# Minibinder design against UPF0201 protein PAE1632

The target was UPF0201 protein PAE1632 from Thermoprotei.

Target sequence: MRVEAIVEVRMTEDRGKVLKALENVFTPMRIEERQSDMGTILVATCEGHKCLEKLRSAIWRQGIQDAARSVISRGIVGEDTVVFSVNKQAAYVGVVSFVTEAGESPLGPITFTVKTNDVRQFIDWLAPRTYRGRVYYEAPPPD

Starting binder sequence: SMSPKEERDFENIKVLVKKLHEMGYSVDDLIEHPEKQPKVLDKVLNQLIKEGKFSKKTADEAKEVKLKLLKEHAQQ

Computed backbone of the complex, before any changes:
Amino acid sequence: MRVEAIVEVRMTEDRGKVLKALENVFTPMRIEERQSDMGTILVATCEGHKCLEKLRSAIWRQGIQDAARSVISRGIVGEDTVVFSVNKQAAYVGVVSFVTEAGESPLGPITFTVKTNDVRQFIDWLAPRTYRGRVYYEAPPPD
Amino acid sequence: SMSPKEERDFENIKVLVKKLHEMGYSVDDLIEHPEKQPKVLDKVLNQLIKEGKFSKKTADEAKEVKLKLLKEHAQQ
């Protein structure tokens, strides 16, 4: 499993705060910086499910597994890829808030691209279905 | 918080779904193919009865709860 997280550092933003937002929901192995017309782009990459343990923990702590599953499932691309976004400002305070429309995150979201051998198992592991807010099946870690 | 009935339903659904996956079935496939739901659930529940994990009454109650959940999840 490979994970890429992309986030902009707008000219009006503090890079350290944007990096903290990213690290609250992701565990990067490598971060590359690219320049854009709007500022700097942080391209963070990591391999394995542990990259997303912070995101998973936040989803479960907030009790939003069913909502997260709905959004993440809509982000399936082809047979091996899932794309979804979270609010950068919410991530800075350790809160997961999914972004589904352009303009919902004026300073740009954190966008995850997940390549995995089994998209279904990845989604089941990250955002399992619940009964009355309780998880009743825990999928094994995805590859 | 959950009522005592809801706690029993939760525990029964947990056992049912674990067995369903052990037998090689998929909850997502059942959602996508509603016509398969009664037959697959009956196969799983009959195995749980055979193993002594469910009574017939518990199996019937768990089937009703699971069919309702599958319908609700299909609408999300």

Every structure and every effect on binding described here was predicted by computation, and none was measured.

## Round 1

The first substitution took binder phenylalanine 10 to leucine. In helix 1, Phe10 had rested against the target's Tyr131, Arg134, Val135 and Tyr136.

Compared with the starting design, the variant was predicted to bind better, and it became the baseline, the best design so far. Leu10 kept only Tyr131 and Arg134. A smaller hydrophobic side chain apparently sufficed, though the contacts did not explain the gain.

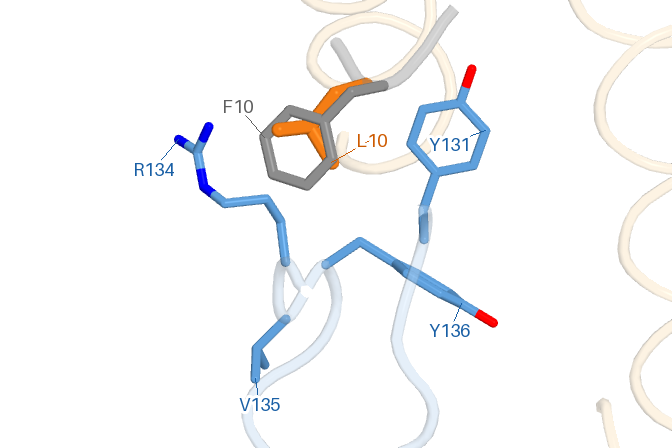
Phenylalanine 10 to leucine beside target Tyr131, Arg134, Val135 and Tyr136, with the old side chain gray, the new one orange and target residues blue. Throughout, dashed lines are the polar contacts of just the one model drawn; some don't hold up in repeat predictions, and the text doesn't count them.

## Round 2

Binder aspartate 28, in helix 2, was changed to tyrosine. It had formed salt bridges with the target's Arg69, Arg120 and Arg129, while lying near the like-charged Asp124.

The variant's predicted binding fell far short of the baseline, and it was dropped. It could not be placed reliably on the target. Removing the negative charge from a cluster of arginines probably cost much more than any relief of repulsion from Asp124.

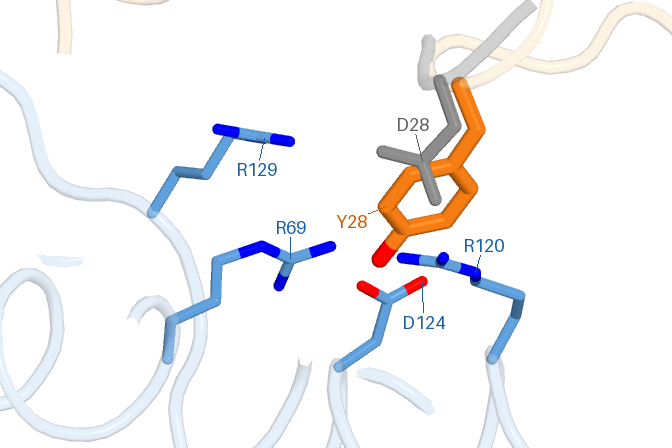
Aspartate 28 to tyrosine, overlaid on the earlier pose, with target Arg69, Arg120, Asp124 and Arg129.

## Round 3

This round combined binder methionine 2 to tyrosine with aspartate 9 to phenylalanine. Met2, in the N-terminal loop, had lain against the target's Tyr131 and Arg134, and Asp9 in helix 1 had grazed Tyr131.

Applied to the baseline, the pair strongly disfavored predicted binding and was discarded. No dependable binding arrangement emerged. Two new rings may have crowded Tyr131, but neither substitution could be blamed individually.

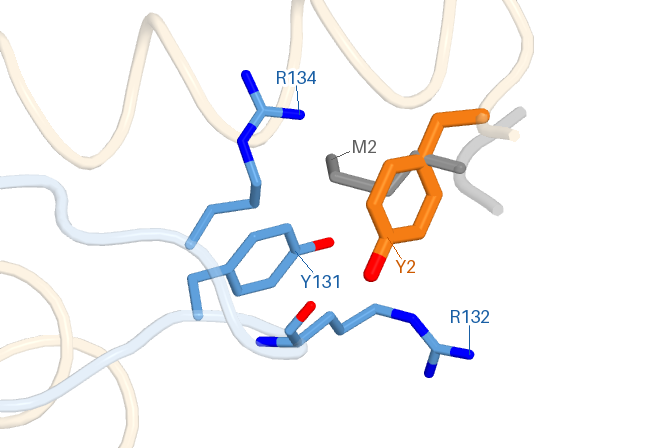
Methionine 2 to tyrosine, overlaid on the earlier pose, with target Tyr131, Arg132 and Arg134.

## Round 4

In helix 1, binder glutamate 7 went to aspartate and leucine 10 to isoleucine. Glu7 had made a salt bridge with the target's Arg134, and Leu10 had touched Tyr131 and Arg134.

Versus the baseline, the variant was predicted to bind far worse and was set aside. Its position on the target was uncertain. Aspartate has a shorter reach, and isoleucine branches next to the backbone, so either could have disturbed the fit around Arg134.

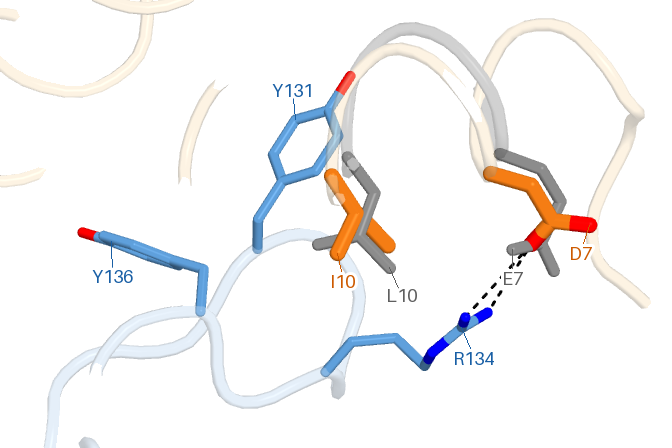
Leucine 10 to isoleucine and glutamate 7 to aspartate, with target Tyr131, Arg134 and Tyr136.

## Round 5

Binder leucine 69 was changed to lysine. From helix 4, the leucine had leaned on the target's Tyr131.

Introducing lysine sharply lowered predicted binding, so Leu69 stayed. The modelled complex was too uncertain to interpret. A charged side chain probably made a poor replacement for a hydrophobic contact with the ring, particularly beside an arginine-rich loop.

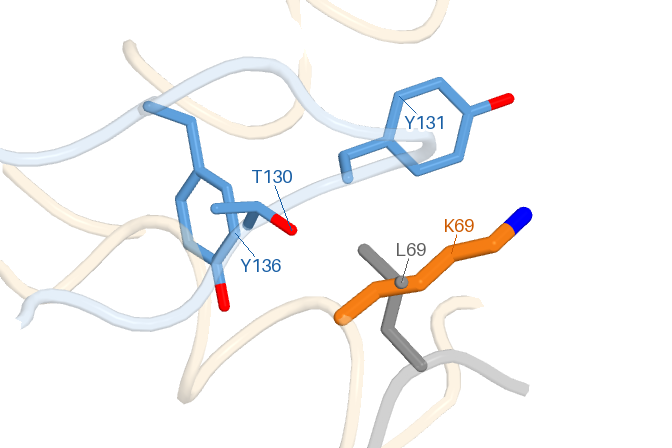
Leucine 69 to lysine, overlaid on the earlier pose, with target Thr130, Tyr131 and Tyr136.

## Round 6

Binder leucine 10, which sat against the target's Tyr131 and Arg134, was changed to valine.

The variant was expected to leave the binder much less able to bind, and it was not kept. It had no trustworthy placement on the target. Valine may have been too short to fill the space, and its branching near the backbone, shared with isoleucine, is less favorable in a helix.

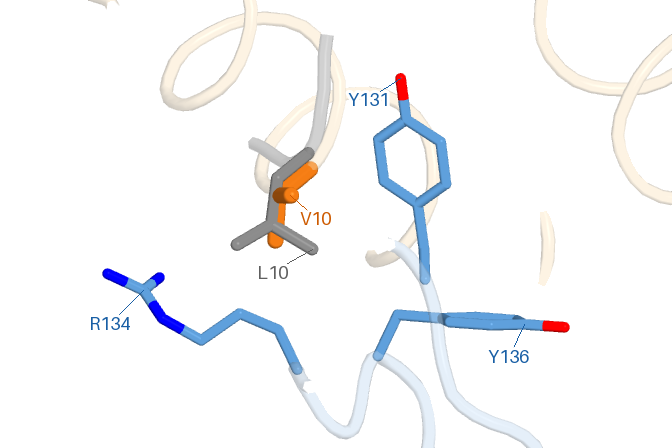
Leucine 10 to valine, with target Tyr131, Arg134 and Tyr136.

## Round 7

The substitution was binder glutamate 6 to glutamine. In helix 1, Glu6 had lain along the target's Arg132 and formed a salt bridge with it.

Against the baseline, predicted binding was judged far worse, and Glu6 remained. No well-defined complex was obtained. Glutamine is nearly the same size but neutral, which suggested that the charge pairing with Arg132 was what mattered.

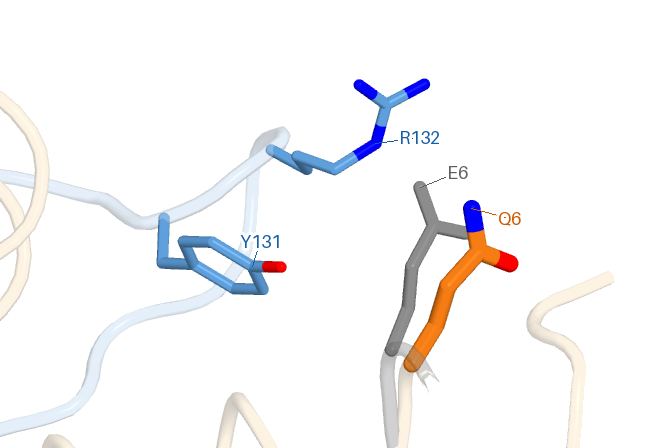
Glutamate 6 to glutamine, overlaid on the earlier pose, with target Tyr131 and Arg132.

## Round 8

Binder lysine 66, in helix 4, was changed to methionine. The lysine had only brushed the target's Tyr136.

The variant far outperformed the baseline in predicted binding and replaced it. Met66 made no lasting contact with the target, and binder Lys68 now lay near the like-charged target Arg132, so the contacts did not explain the gain. Methionine may have improved the binder's own packing, or removed an unwelcome positive charge near the interface.

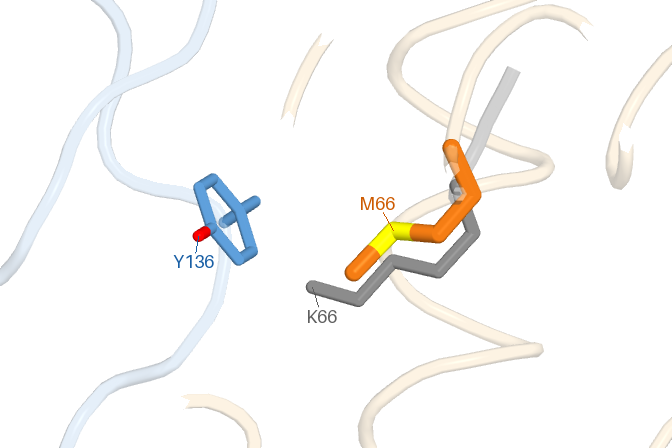
Lysine 66 to methionine, with target Tyr136.

## Round 9

Binder asparagine 46 went to aspartate and histidine 73 to leucine. Asn46 in helix 3 had no regular target contact, while His73 in helix 4 had touched the target's Arg129 and hydrogen-bonded to Tyr136.

Together the substitutions disfavored predicted binding, and the baseline stood. Asp46 stayed off the target, and Leu73 kept Arg129 but could not make the hydrogen bond. Binder Met2 also lost contact with target Arg132, as did binder Ile31 with Arg129, although Lys68 moved away from Arg132. The missing hydrogen bond was a plausible cause, but it was not tested alone.

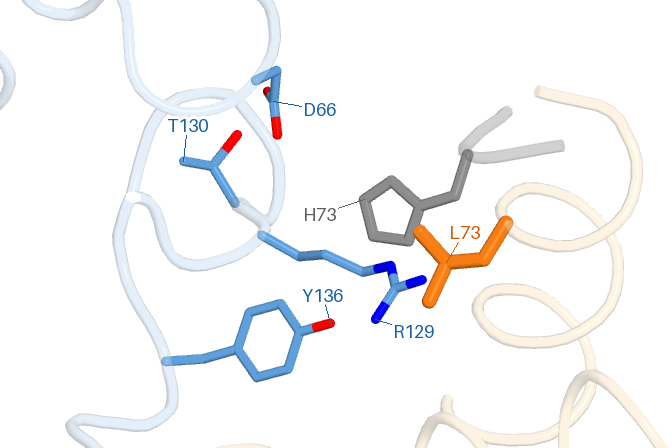
Histidine 73 to leucine, with target Asp66, Arg129, Thr130 and Tyr136.

## Round 10

This round paired binder leucine 10 to aspartate with histidine 21 to glycine, both in helix 1. Leu10 had contacted the target's Tyr131 and Arg134, and His21 had rested on Tyr137.

Versus the baseline, the variant was computed to bind far worse and was rejected. How it would meet the target was unresolved. Aspartate put a charge into a hydrophobic contact, while glycine removed a side chain and tends to loosen helices. Either might have been responsible.

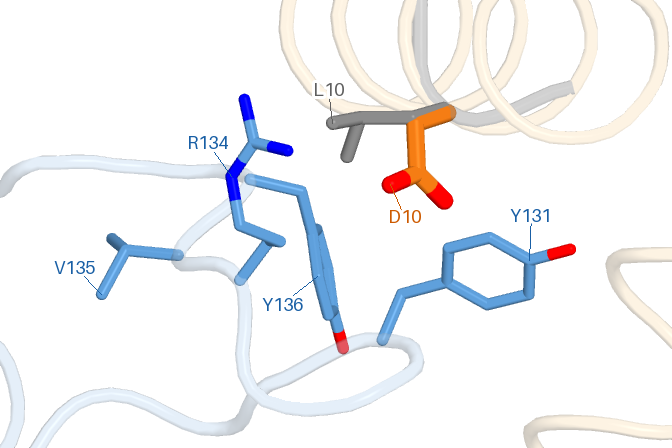
Leucine 10 to aspartate, overlaid on the earlier pose, with target Tyr131, Arg134, Val135 and Tyr136.

## Round 11

Binder histidine 21 and valine 65 were each changed to phenylalanine. His21 had lain against the target's Tyr137, and Val65 in helix 4 had just reached Tyr131.

Introducing both rings lowered predicted binding, so neither was retained. Phe21 kept Tyr137 and Phe65 made fuller contact with Tyr131, but binder Lys14 came near the like-charged target Arg134. That repulsion, or strain from the extra bulk, may have outweighed the added packing.

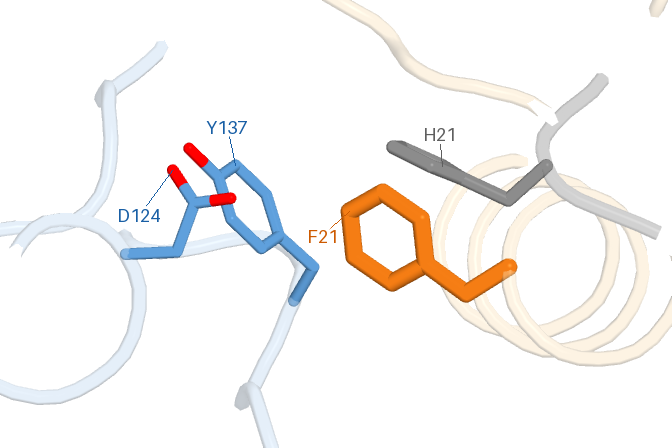
Histidine 21 to phenylalanine, with target Asp124 and Tyr137.

## Round 12

Binder aspartate 9 and valine 27 were each changed to glutamate. Asp9 had by now settled against the target's Tyr131, and Val27 in helix 2 had lightly touched Arg129 and Tyr136.

The pair was expected to leave the binder better able to bind, and this variant became the baseline. Glu9 hydrogen-bonded to Tyr131 and Glu27 to Tyr136, each also lying against its tyrosine. Around target Arg132, binder Glu6 gained packing, Met2 lost contact and Lys68 withdrew. Glutamate's length probably let it combine polar and nonpolar contacts, though the two substitutions' shares could not be separated.

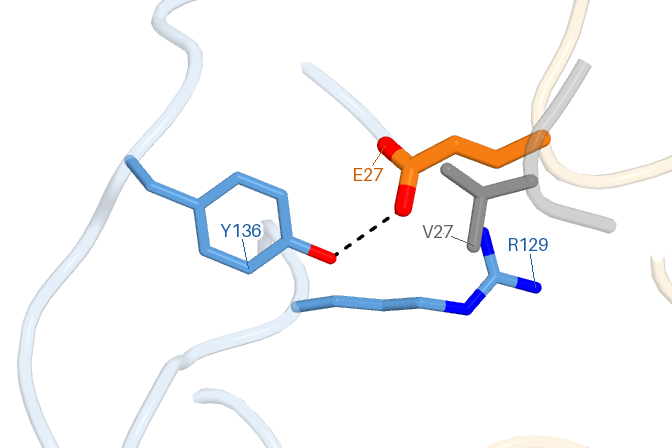
Valine 27 to glutamate, with target Arg129 and Tyr136.

## Round 13

Binder glutamine 75 was changed to lysine. Near the end of helix 4, it had made no persistent contact with the target.

Against the baseline, predicted binding was judged equivalent, and the substitution was not adopted. Lys75 also stayed clear of the target, presumably too far away for its charge to matter.

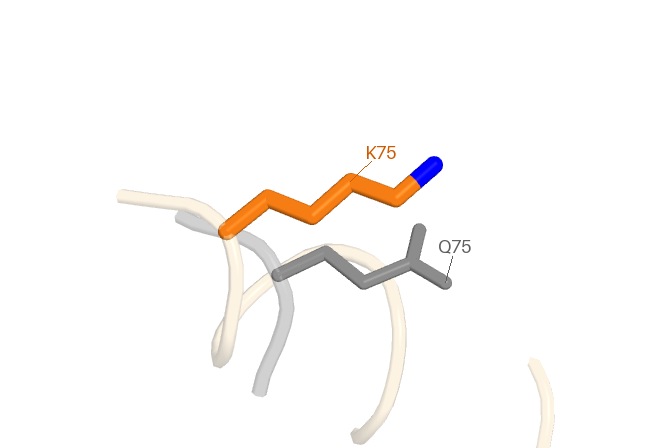
Glutamine 75 to lysine, with no target residue near enough to draw.

## Round 14

The substitution was binder glutamine 47 to glutamate, in helix 3. Gln47 had not been in sustained contact with the target.

The variant's predicted binding paralleled that of the baseline, which was kept. Glu47 found no partner either, suggesting that extra negative charge offered little away from the interface.

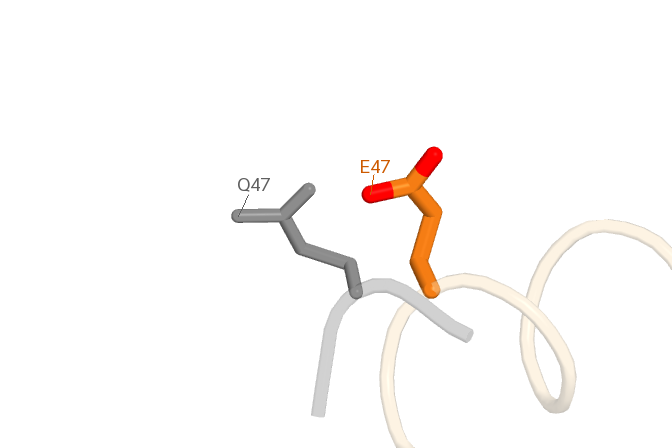
Glutamine 47 to glutamate, with no target residue near enough to draw.

## Round 15

Binder leucine 10 was changed back to phenylalanine. The leucine had still been touching the target's Tyr131 and Arg134.

Applied to the baseline, the reversal was roughly neutral for predicted binding, and Leu10 stayed. Phe10 regained Val135 and Tyr136 without evident benefit. Leucine's advantage in round 1 thus seemed to depend on the surrounding sequence, with either large hydrophobic residue now serving.

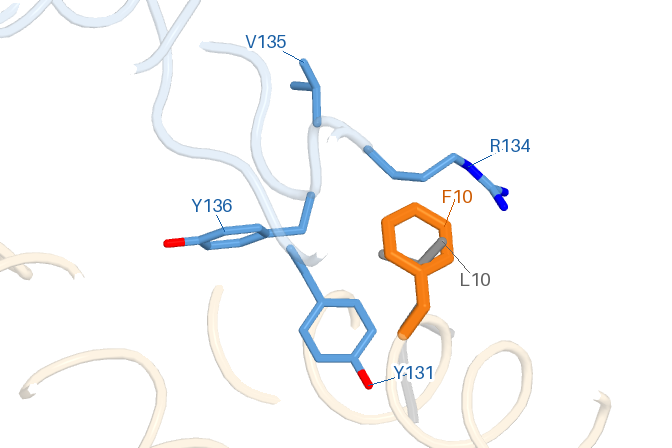
Leucine 10 to phenylalanine, with target Tyr131, Arg134, Val135 and Tyr136.

## Round 16

Binder leucine 41 was changed to isoleucine. This helix 3 residue had no consistent contact with the target.

Versus the baseline, the variant was predicted to bind about equally well and was not carried forward. Ile41 likewise lay outside the interface, where the conservative swap was apparently tolerated.

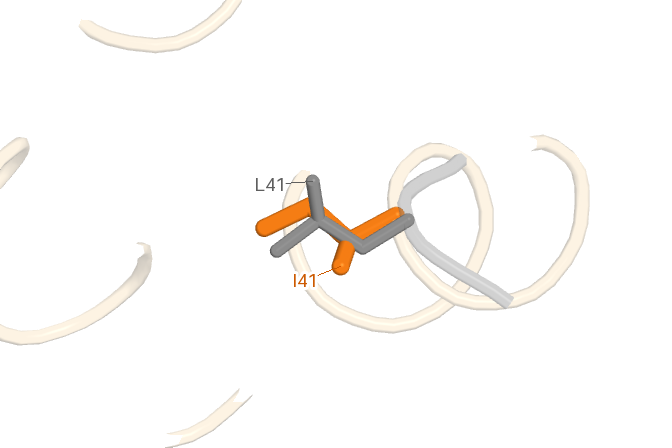
Leucine 41 to isoleucine, with no target residue near enough to draw.

## Round 17

Binder methionine 2 and aspartate 28 were each changed to tyrosine. Met2 had touched the target's Tyr131 and Arg134. Asp28 had made salt bridges with Arg69, Arg120 and Arg129, lying against Arg120 and near Asp124.

Introducing the pair lowered predicted binding, and the baseline held. Tyr2 kept Arg134 and hydrogen-bonded to the Arg132 backbone but lost Tyr131. Tyr28 hydrogen-bonded to Arg69, Asp124 and the Arg120 backbone, and rested against Arg120 and Asp124. Binder Glu32 gained a salt bridge with target Arg120, binder Val65 met Tyr131, and Lys68 again approached Arg132.

Unlike in rounds 2 and 3, these tyrosines appeared in an interpretable complex, perhaps because the baseline had improved. The new bonds probably failed to replace Asp28's salt bridges, although Tyr2 may also have contributed.

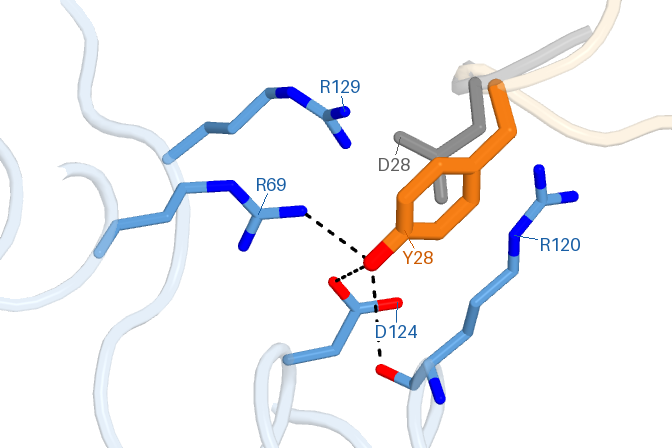
Aspartate 28 to tyrosine, with target Arg69, Arg120, Asp124 and Arg129.

## The final design

The best design overall came from round 12. It carried phenylalanine 10 to leucine, lysine 66 to methionine, aspartate 9 to glutamate and valine 27 to glutamate. It was predicted to bind far better than the start, with a confidently modelled interface.

Final binder sequence: SMSPKEERELENIKVLVKKLHEMGYSEDDLIEHPEKQPKVLDKVLNQLIKEGKFSKKTADEAKEVMLKLLKEHAQQ

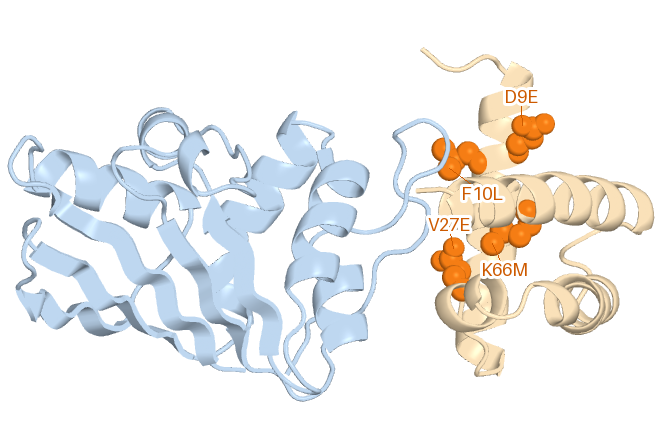
The whole final complex, with the target pale blue, the binder pale orange and side chains that differ from the start as orange spheres.

## What this target wanted from a binder

The predictions favored acidic side chains facing the target's arginines. Binder Asp28 paired with Arg69, Arg120 and Arg129, Glu6 with Arg132, and Glu7 with Arg134. Single substitutions supported the need for charge at positions 6 and 28, whereas position 7 was only changed in a pair.

They also favored close packing on the target's loop tyrosines. Binder Met2, Leu69 and a leucine or phenylalanine at position 10 covered Tyr131, while Ile13, Lys14, Val17 and His21 lined Tyr136 and Tyr137. Hydrogen bonds from binder Glu9 to Tyr131, and from Glu27 and His73 to Tyr136, completed the interface. Methionine was strongly preferred to lysine at binder position 66, despite making no lasting target contact.

The predictions argued against neutralizing binder Glu6 or Asp28, shrinking position 10 to valine, or putting lysine at position 69. Pairs of added aromatic residues also fared poorly, even when they made new contacts, and the substitutions tried away from the interface at positions 41, 47 and 75 offered no predicted gain.